User: The target is a DUF5675 family protein from Hymenobacter.
Target sequence: MKTATLVVTRKWLSKKCTVGQLTLNGILFCYTLEDVVRKSGEAKVHSATAIPAGTYPVILNISNRFKKLMPLVQNVPGFAGVRIHPGNTAADTQGCLLVGLSKMQTNDKIYNSQAAYEQLMAKLVEFDRITLTIQ
Starting nanobody sequence: QVQLVETGGGLVQPGGSLRLSCTASGFTSSNYVMTWYRQAPGKQRELVAVINIRKGSTNYTDSVRGRFTISRDNTKNMVYLQMNSLKPEDTAVYYCNVFLSSSWGQGTQVTVSS

Structure prediction before any mutation:
């Protein structure tokens, strides 16, 4: 069984969004962008809250909304429909994980998201199992 | 370079069936995901079905789930799309491809009309 272990390390947390780095099986792959990380005891803001830190199974299936084969992050407490997909800013994420090849120095935008996403998908289709750890 | 040939399209009545075939050559074994897309007049090309040809796992859009079946014959390097219970909204040019490839075949026309 061939496993892809994705690890997102949240590095730049702000009141606007969360930027981090993604590794695939220990090798740095790209940048990430998520909604705001809210601390324990803070209220969740619908479609504007990053998912809890933790380890999640990921499957590839067709998104009915986007009509594309996409990663679905499973078993996320309090969240449904969490995907990894292209997008550049917090307004694009709606609770999902965005990927990009570079980031803005101010840490509120990522770039080349479609290219990063396609490169990630090209790797993920080679694996039997995918896990995502957010830390 | 990936080369793709789609066959099996035609004109059928609503409720009818067609079986599309795809031959693919020139692709590497590192990407096992084969796809069927379709493009109706005036619309963007949309993904219809996927198969992992190593594992045999499949997935479909909701609009075709239960009516279409993607399958493979690895000994012949063939991928198929069995289309049952066809509806006028299934009318499109159908394309097969290796997932994420930018090279497209000519496609095969499926027309569902009474």

Model: All structures here, and all verdicts on whether an edit raises, lowers or preserves binding, are computed rather than measured.

User: Numbering each chain sequentially, tell me whether the binder edits K55→Y and N59→I together affect binding.

Model: They don't appear to: predicted binding is about the same. Both sit in CDR2. K55 lies against the target's D128, whereas Y55 only grazes D128 and E126. N59 touches the target's N61 and I62 and hydrogen-bonds to the I62 backbone. Isoleucine cannot make that side-chain bond, but nestles against L60, I62 and L69.

Elsewhere, the binder's E46 and L47 gain contacts with the target's K67, while R54 loses its salt bridge to D128 and L100 its contact with M121. Gains and losses may cancel. The starting design remains the baseline.

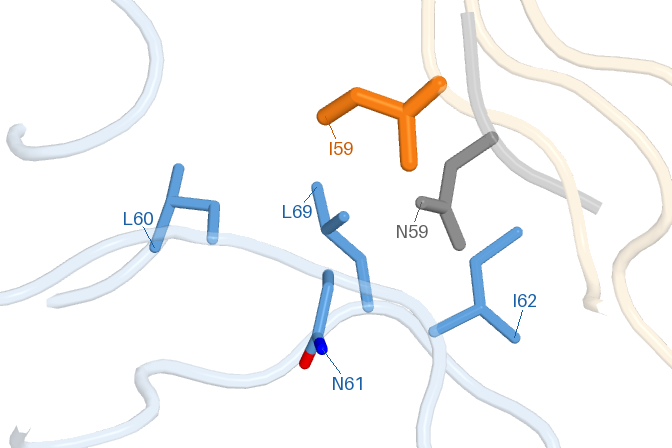
N59→I near the target's L60, N61, I62 and L69, with the old side chain in gray, the new one in orange and target residues in blue. Throughout, dashed lines are the polar contacts of just the one model drawn; a bond that most other predictions lack is treated as absent in the text.

User: Is the V50→P variant a stronger binder?

Model: No, it's predicted to be weaker. V50, in CDR2, rests on the target's I62, and the proline candidate has no reliable placement on the target. Proline lacks a backbone NH and restricts the chain, so it may distort the strand that presents this hydrophobic contact. V50 stays.

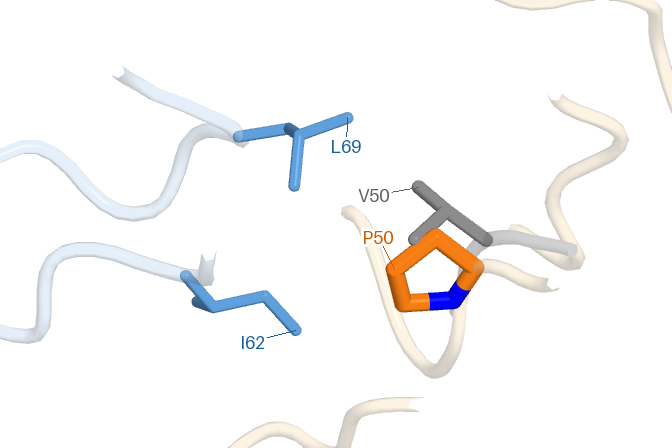
V50→P, shown with the target's I62 and L69.

User: Does S30→F improve complementarity at the interface?

Model: No, predicted binding is essentially unchanged. In CDR1, serine only brushes the target's E126, and the much larger phenylalanine does no more. The binder's L100 also loses contact with M121. Position 30 seems too peripheral for a ring to find useful packing, and the edit is not kept.

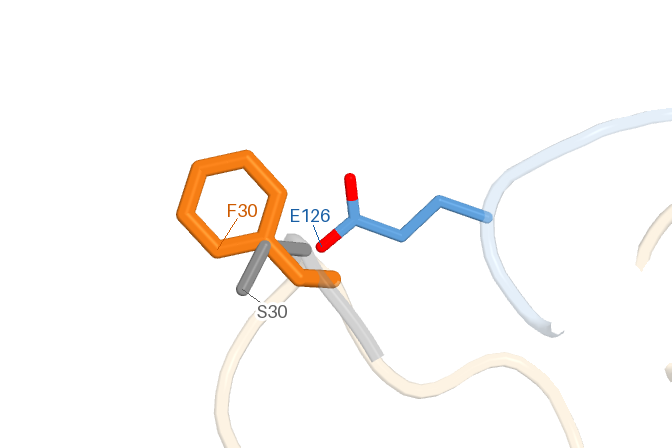
S30→F beside the target's E126.

User: Tell me whether F99→M affects how the binder binds the target.

Model: It seems to: predicted binding weakens. F99, in CDR3, covers a hydrophobic patch formed by the target's strand residue L69 and helix residues M121 and V125. With methionine, the complex cannot be modelled confidently. Methionine is also nonpolar, but a flexible chain may cover this patch less well than a rigid, flat ring. The baseline keeps F99.

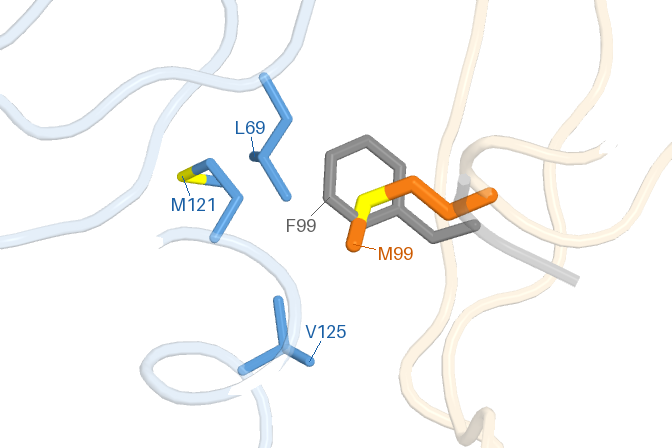
F99→M with the target's L69, M121 and V125.

User: Is the R54→P variant a stronger binder?

Model: No, the prediction is a weaker binder. R54, in CDR2, forms a salt bridge with D128 in a target loop, and the variant has no dependable bound structure. Proline removes the charge and constrains the backbone. The first candidate loses this bridge with no net cost, so loop shape may be part of the problem. R54 stays.

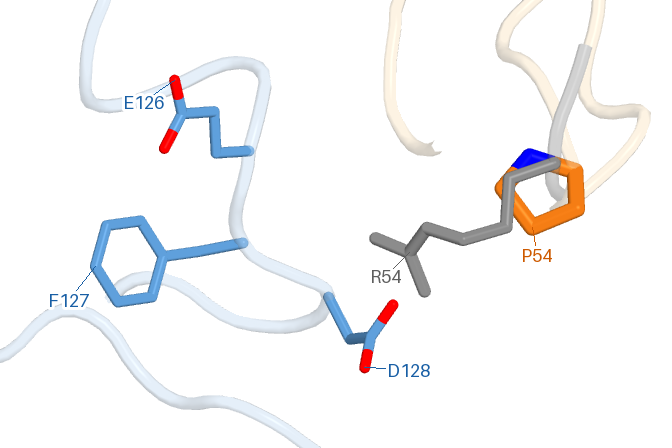
R54→P near the target's E126, F127 and D128.

User: Does L100→T improve the fit to the target?

Model: No, computed binding is about level. L100, in CDR3, leans on M121 and A122 of the target's helix. The smaller threonine keeps only A122, while the binder's Y32 picks up a contact with E126, which may compensate. The baseline is unchanged.

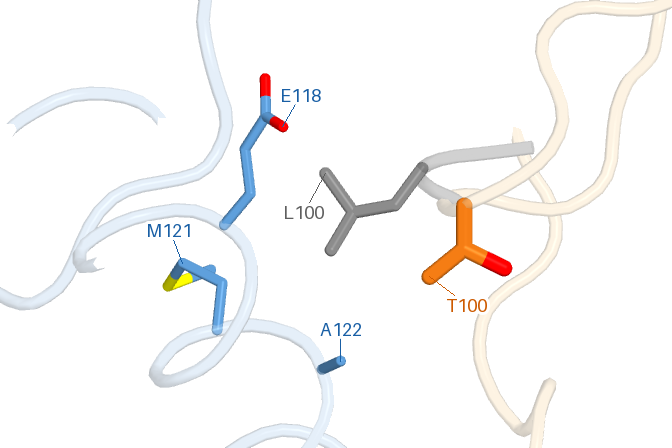
L100→T alongside the target's E118, M121 and A122.

User: Tell me whether L100→I affects binding.

Model: It seems to: modelled binding weakens. Leucine's packing on the target's M121 and A122 gives way to an uncertain binding arrangement. Isoleucine is the same size but branches nearer the backbone. So does the tolerated threonine, however, so branching alone is no explanation. Leucine is retained.

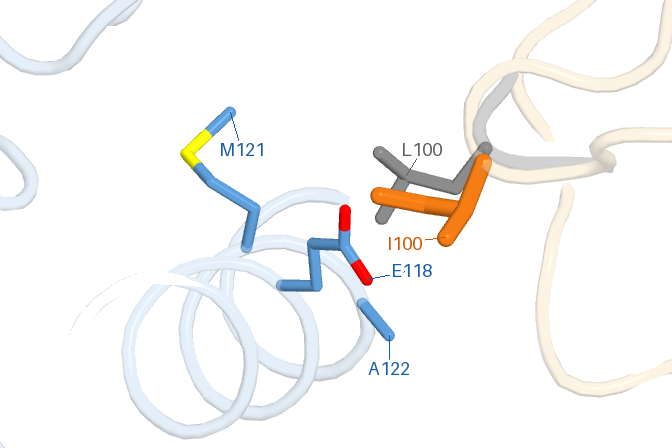
L100→I with the target's E118, M121 and A122.

User: Is the variant with V33→R and R54→N a stronger binder?

Model: No, it's expected to be weaker. In the baseline, V33 of CDR1 touches the target's V125, and R54 pairs with D128. The candidate finds no convincing position on the target. A long, charged arginine beside a hydrophobic patch could be costly, as could losing the salt bridge, but the two effects can't be separated. Neither edit is kept.

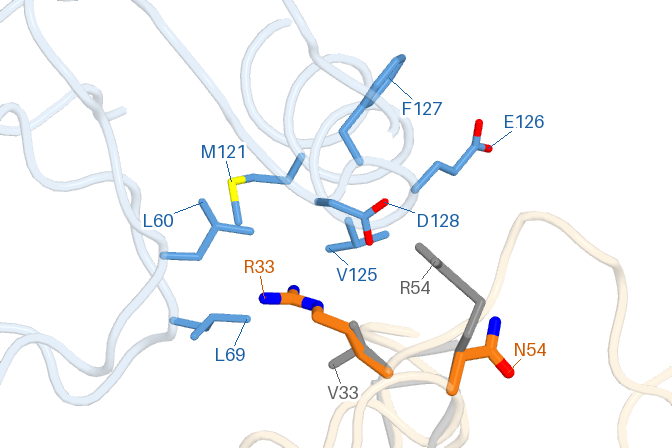
V33→R and R54→N laid onto the baseline's pose, with target residues including L69, V125 and D128.

User: Does V33→T improve complementarity with the target?

Model: No, predicted binding stays about the same. Threonine has nearly valine's shape, with a hydroxyl replacing a methyl group. Valine's packing on the target's V125 loosens to glancing contacts with V125 and L69. This suggests that the position accepts some polarity in a small side chain. The baseline keeps valine.

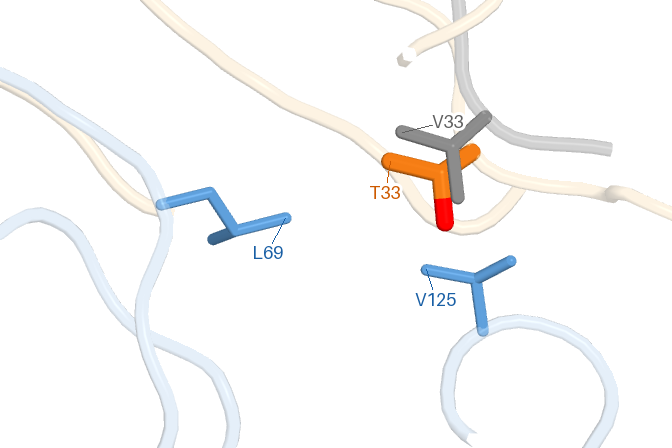
V33→T next to the target's L69 and V125.

User: Tell me whether F99→I changes how the binder binds.

Model: It seems to: binding is predicted to weaken. Phenylalanine spans the target's L69, M121 and V125, whereas isoleucine yields no trustworthy complex. As with methionine, being hydrophobic appears insufficient, and the shorter, branched side chain probably cannot cover the same surface. F99 stays.

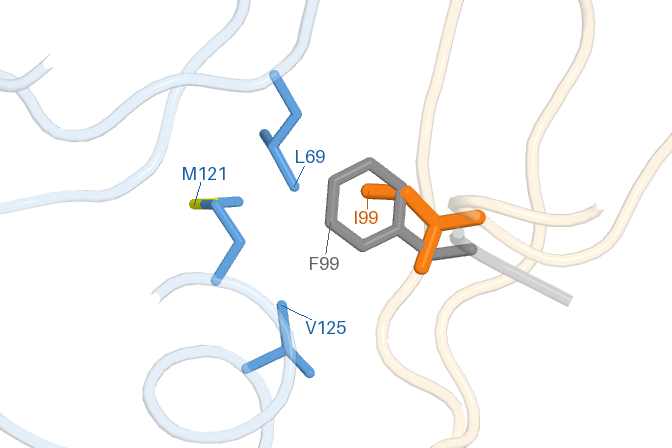
F99→I, shown with the target's L69, M121 and V125.

User: Is the L100→F variant a stronger binder?

Model: No, it's a weaker binder in the predictions. Leucine fits against the target's M121 and A122, but with phenylalanine the binder's placement is unresolved. The ring may be too bulky beside the helix, although size wouldn't account for the isoleucine result. The edit is dropped.

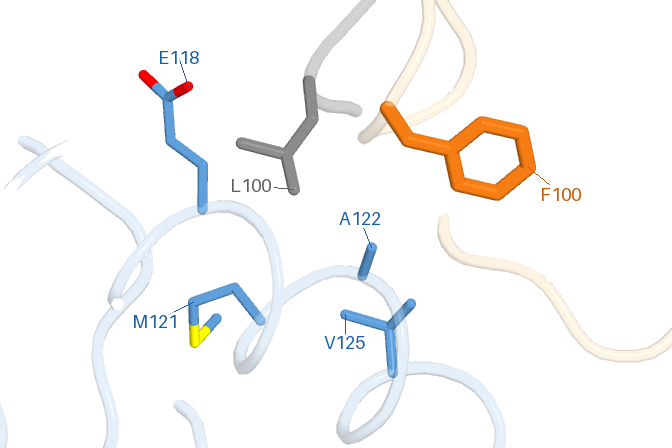
L100→F near the target's E118, M121, A122 and V125.

User: Do N31→T and F99→I together improve the interface?

Model: No, predicted binding worsens. N31, in CDR1, only skims the target's V125, while F99 sits on L69, M121 and V125. The pair gives no reliable bound model. F99→I is already unfavorable alone, so losing the ring is a sufficient explanation, and N31→T evidently doesn't rescue it. Neither is carried forward.

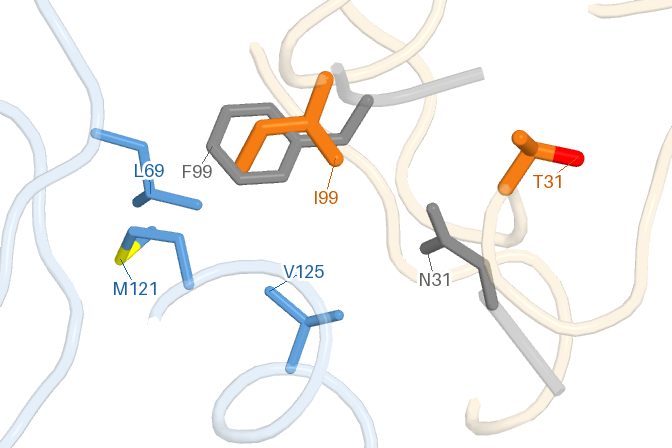
F99→I and N31→T with the target's L69, M121 and V125.

User: Tell me whether L100→V affects binding to the target.

Model: It seems to: computed binding weakens. Valine is shorter than the leucine that reaches the target's M121 and A122, and no well-defined complex emerges. Yet threonine, almost identical in shape, is tolerated, and the contacts don't explain the difference. The starting design is still the baseline.

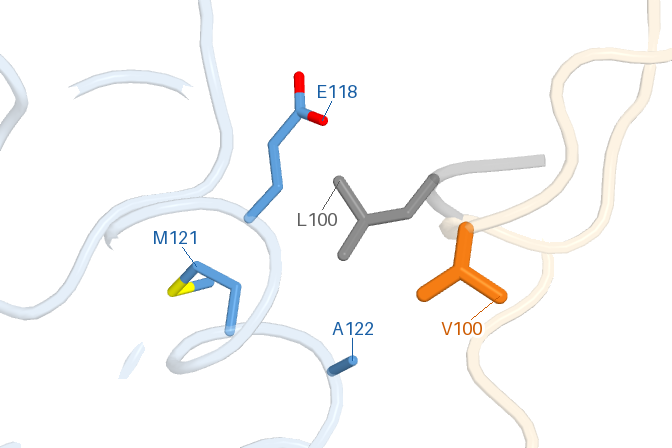
L100→V laid onto the baseline's pose, with the target's E118, M121 and A122.

User: Is the variant with S30→A and Y32→I a stronger binder?

Model: Yes, it's predicted to be stronger. Both edits are in CDR1. S30 brushes the target's E126, and A30 has no lasting contact. Y32 has none either, but I32 settles against V125 and E126 on the target's helix. That added packing is a plausible cause, though neither edit is tested alone. This candidate becomes the baseline, carrying both.

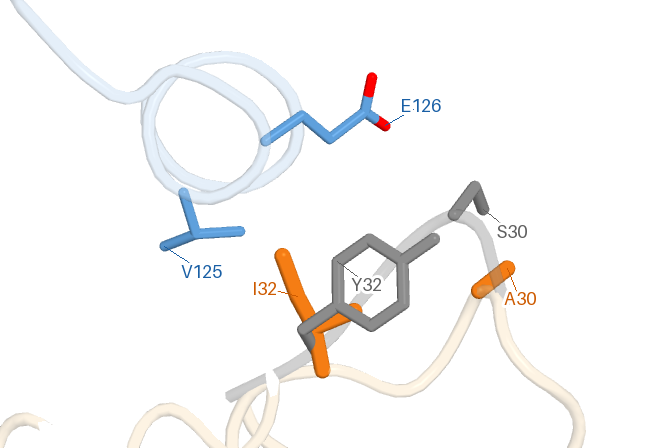
Y32→I and S30→A near the target's V125 and E126.

User: Does F99→Y improve complementarity at the interface?

Model: Yes, predicted binding improves. Phenylalanine contacts the target's L69, M121 and V125, and tyrosine holds on to L69 and M121. It preserves the aromatic ring that methionine and isoleucine lack. Its hydroxyl shows no new hydrogen bond to the target, so the contacts leave the gain itself unexplained. Y99 joins A30 and I32 in the baseline.

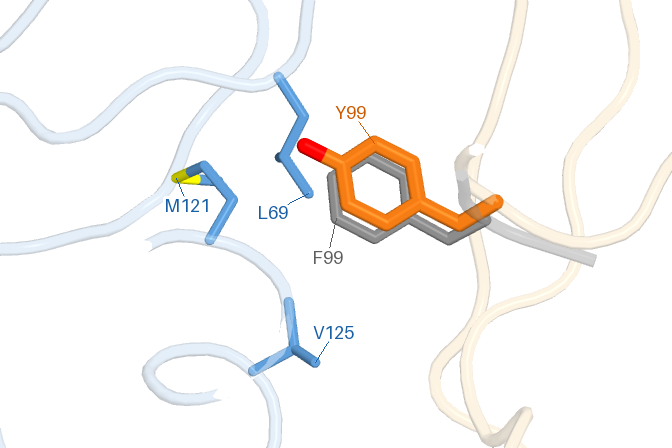
F99→Y beside the target's L69, M121 and V125.

User: Tell me whether N59→D and Y99→T together affect binding.

Model: They seem to: predicted binding weakens sharply, and the candidate can't be placed with confidence. N59 hydrogen-bonds to the backbone of the target's I62 and touches N61 and I62. Aspartate has a similar shape, but adds a charge and lacks the amide's hydrogen-bond donor. Threonine at 99 removes the ring lying on L69 and M121. Either could be responsible, and both are discarded.

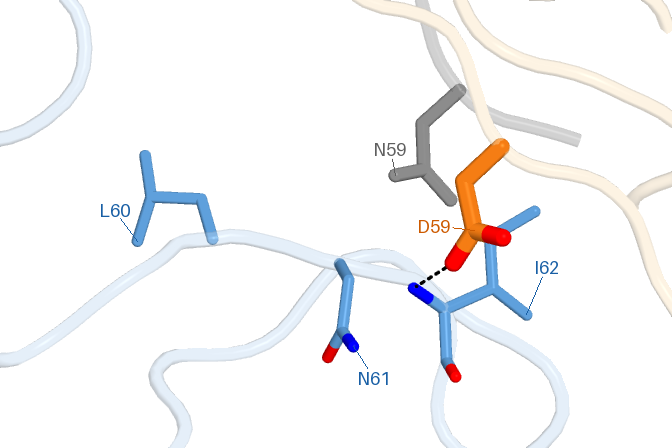
N59→D with the target's L60, N61 and I62.

User: Is the N59→W variant a stronger binder?

Model: No, it's predicted to be far weaker. Asparagine fits along the target's strand at N61 and I62, while tryptophan leaves no credible bound arrangement. The first candidate, with isoleucine here, does without the backbone hydrogen bond at no net cost, so crowding by the large indole seems a likelier cause than the lost bond alone. N59 stays.

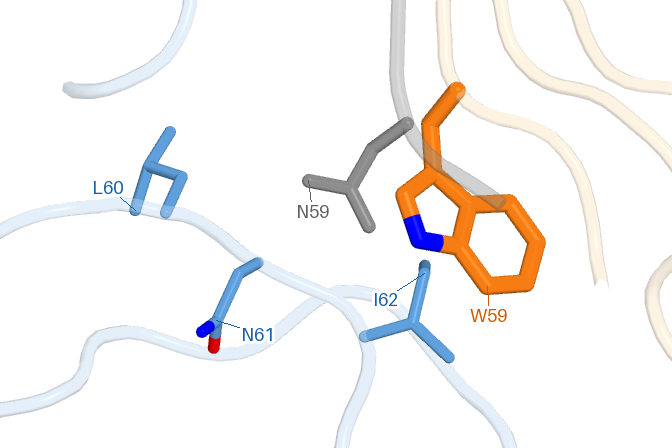
N59→W near the target's L60, N61 and I62.

User: Does N52→W improve complementarity with the target?

Model: Yes, predicted binding improves greatly. N52, in CDR2, hydrogen-bonds to the backbone of the target's V125. Tryptophan also makes a bond to that backbone and adds packing against L60 and L69. Its indole offers both an NH donor and a broad nonpolar face, which probably suits a spot where exposed backbone adjoins leucines. The binder's I32 loses contact with E126, and N59 no longer packs against I62, but the gain apparently outweighs both. W52 enters the baseline.

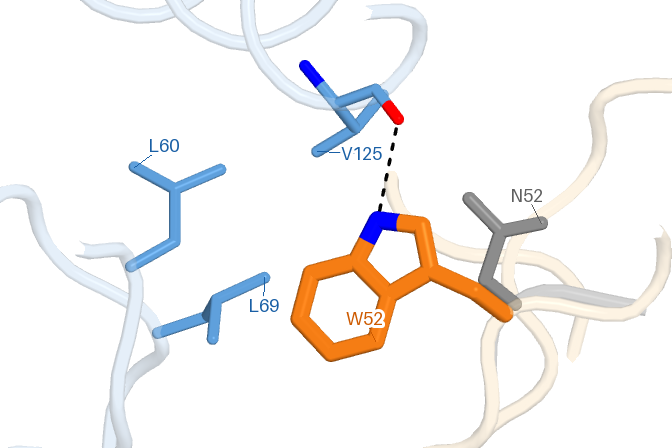
N52→W with the target's L60, L69 and V125.

User: Which design is best overall?

Model: It is the one carrying S30→A, Y32→I, N52→W and F99→Y. It is predicted to bind far better than the starting design, with a confidently modelled interface.
Final sequence: QVQLVETGGGLVQPGGSLRLSCTASGFTSANIVMTWYRQAPGKQRELVAVIWIRKGSTNYTDSVRGRFTISRDNTKNMVYLQMNSLKPEDTAVYYCNVYLSSSWGQGTQVTVSS

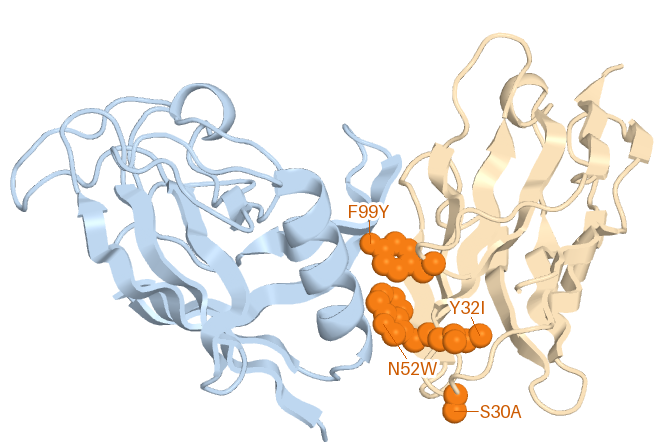
The whole final complex, with the target in pale blue, the binder in pale orange and the side chains that differ from the start as orange spheres.

User: What does this target want from a binder?

Model: The predictions favor aromatic coverage of the hydrophobic surface formed by the target's L60, L69, M121 and V125. Binder position 52 does best with tryptophan, which combines packing with a hydrogen bond to the V125 backbone. Position 99 favors a ring, tyrosine over phenylalanine, and in the final model Y99 reaches L69, M121 and V125.

Smaller side chains suit the surroundings: valine or threonine at 33, valine at 50, and leucine or threonine at 100, beside the target's A122. A30 and I32 are favored as a pair, although neither is a steady contact in the final model.

Polar and framework contacts complete that interface. The binder's R54 and K55 form salt bridges with the target's D128, N59 hydrogen-bonds to the I62 backbone, and T61 and D62 hydrogen-bond to N64. E46 touches the target's K67, while L47 lies on I62, K68 and L69 and makes a backbone hydrogen bond with K67. These framework positions are untested by edits.

The predictions disfavor proline at 50 or 54, tryptophan at 59, non-aromatic replacements at 99, and isoleucine, valine or phenylalanine at 100. They also disfavor V33→R with R54→N, and N59→D with Y99→T. Added bulk is favored where it reaches uncovered hydrophobic surface while preserving the polar contact already there.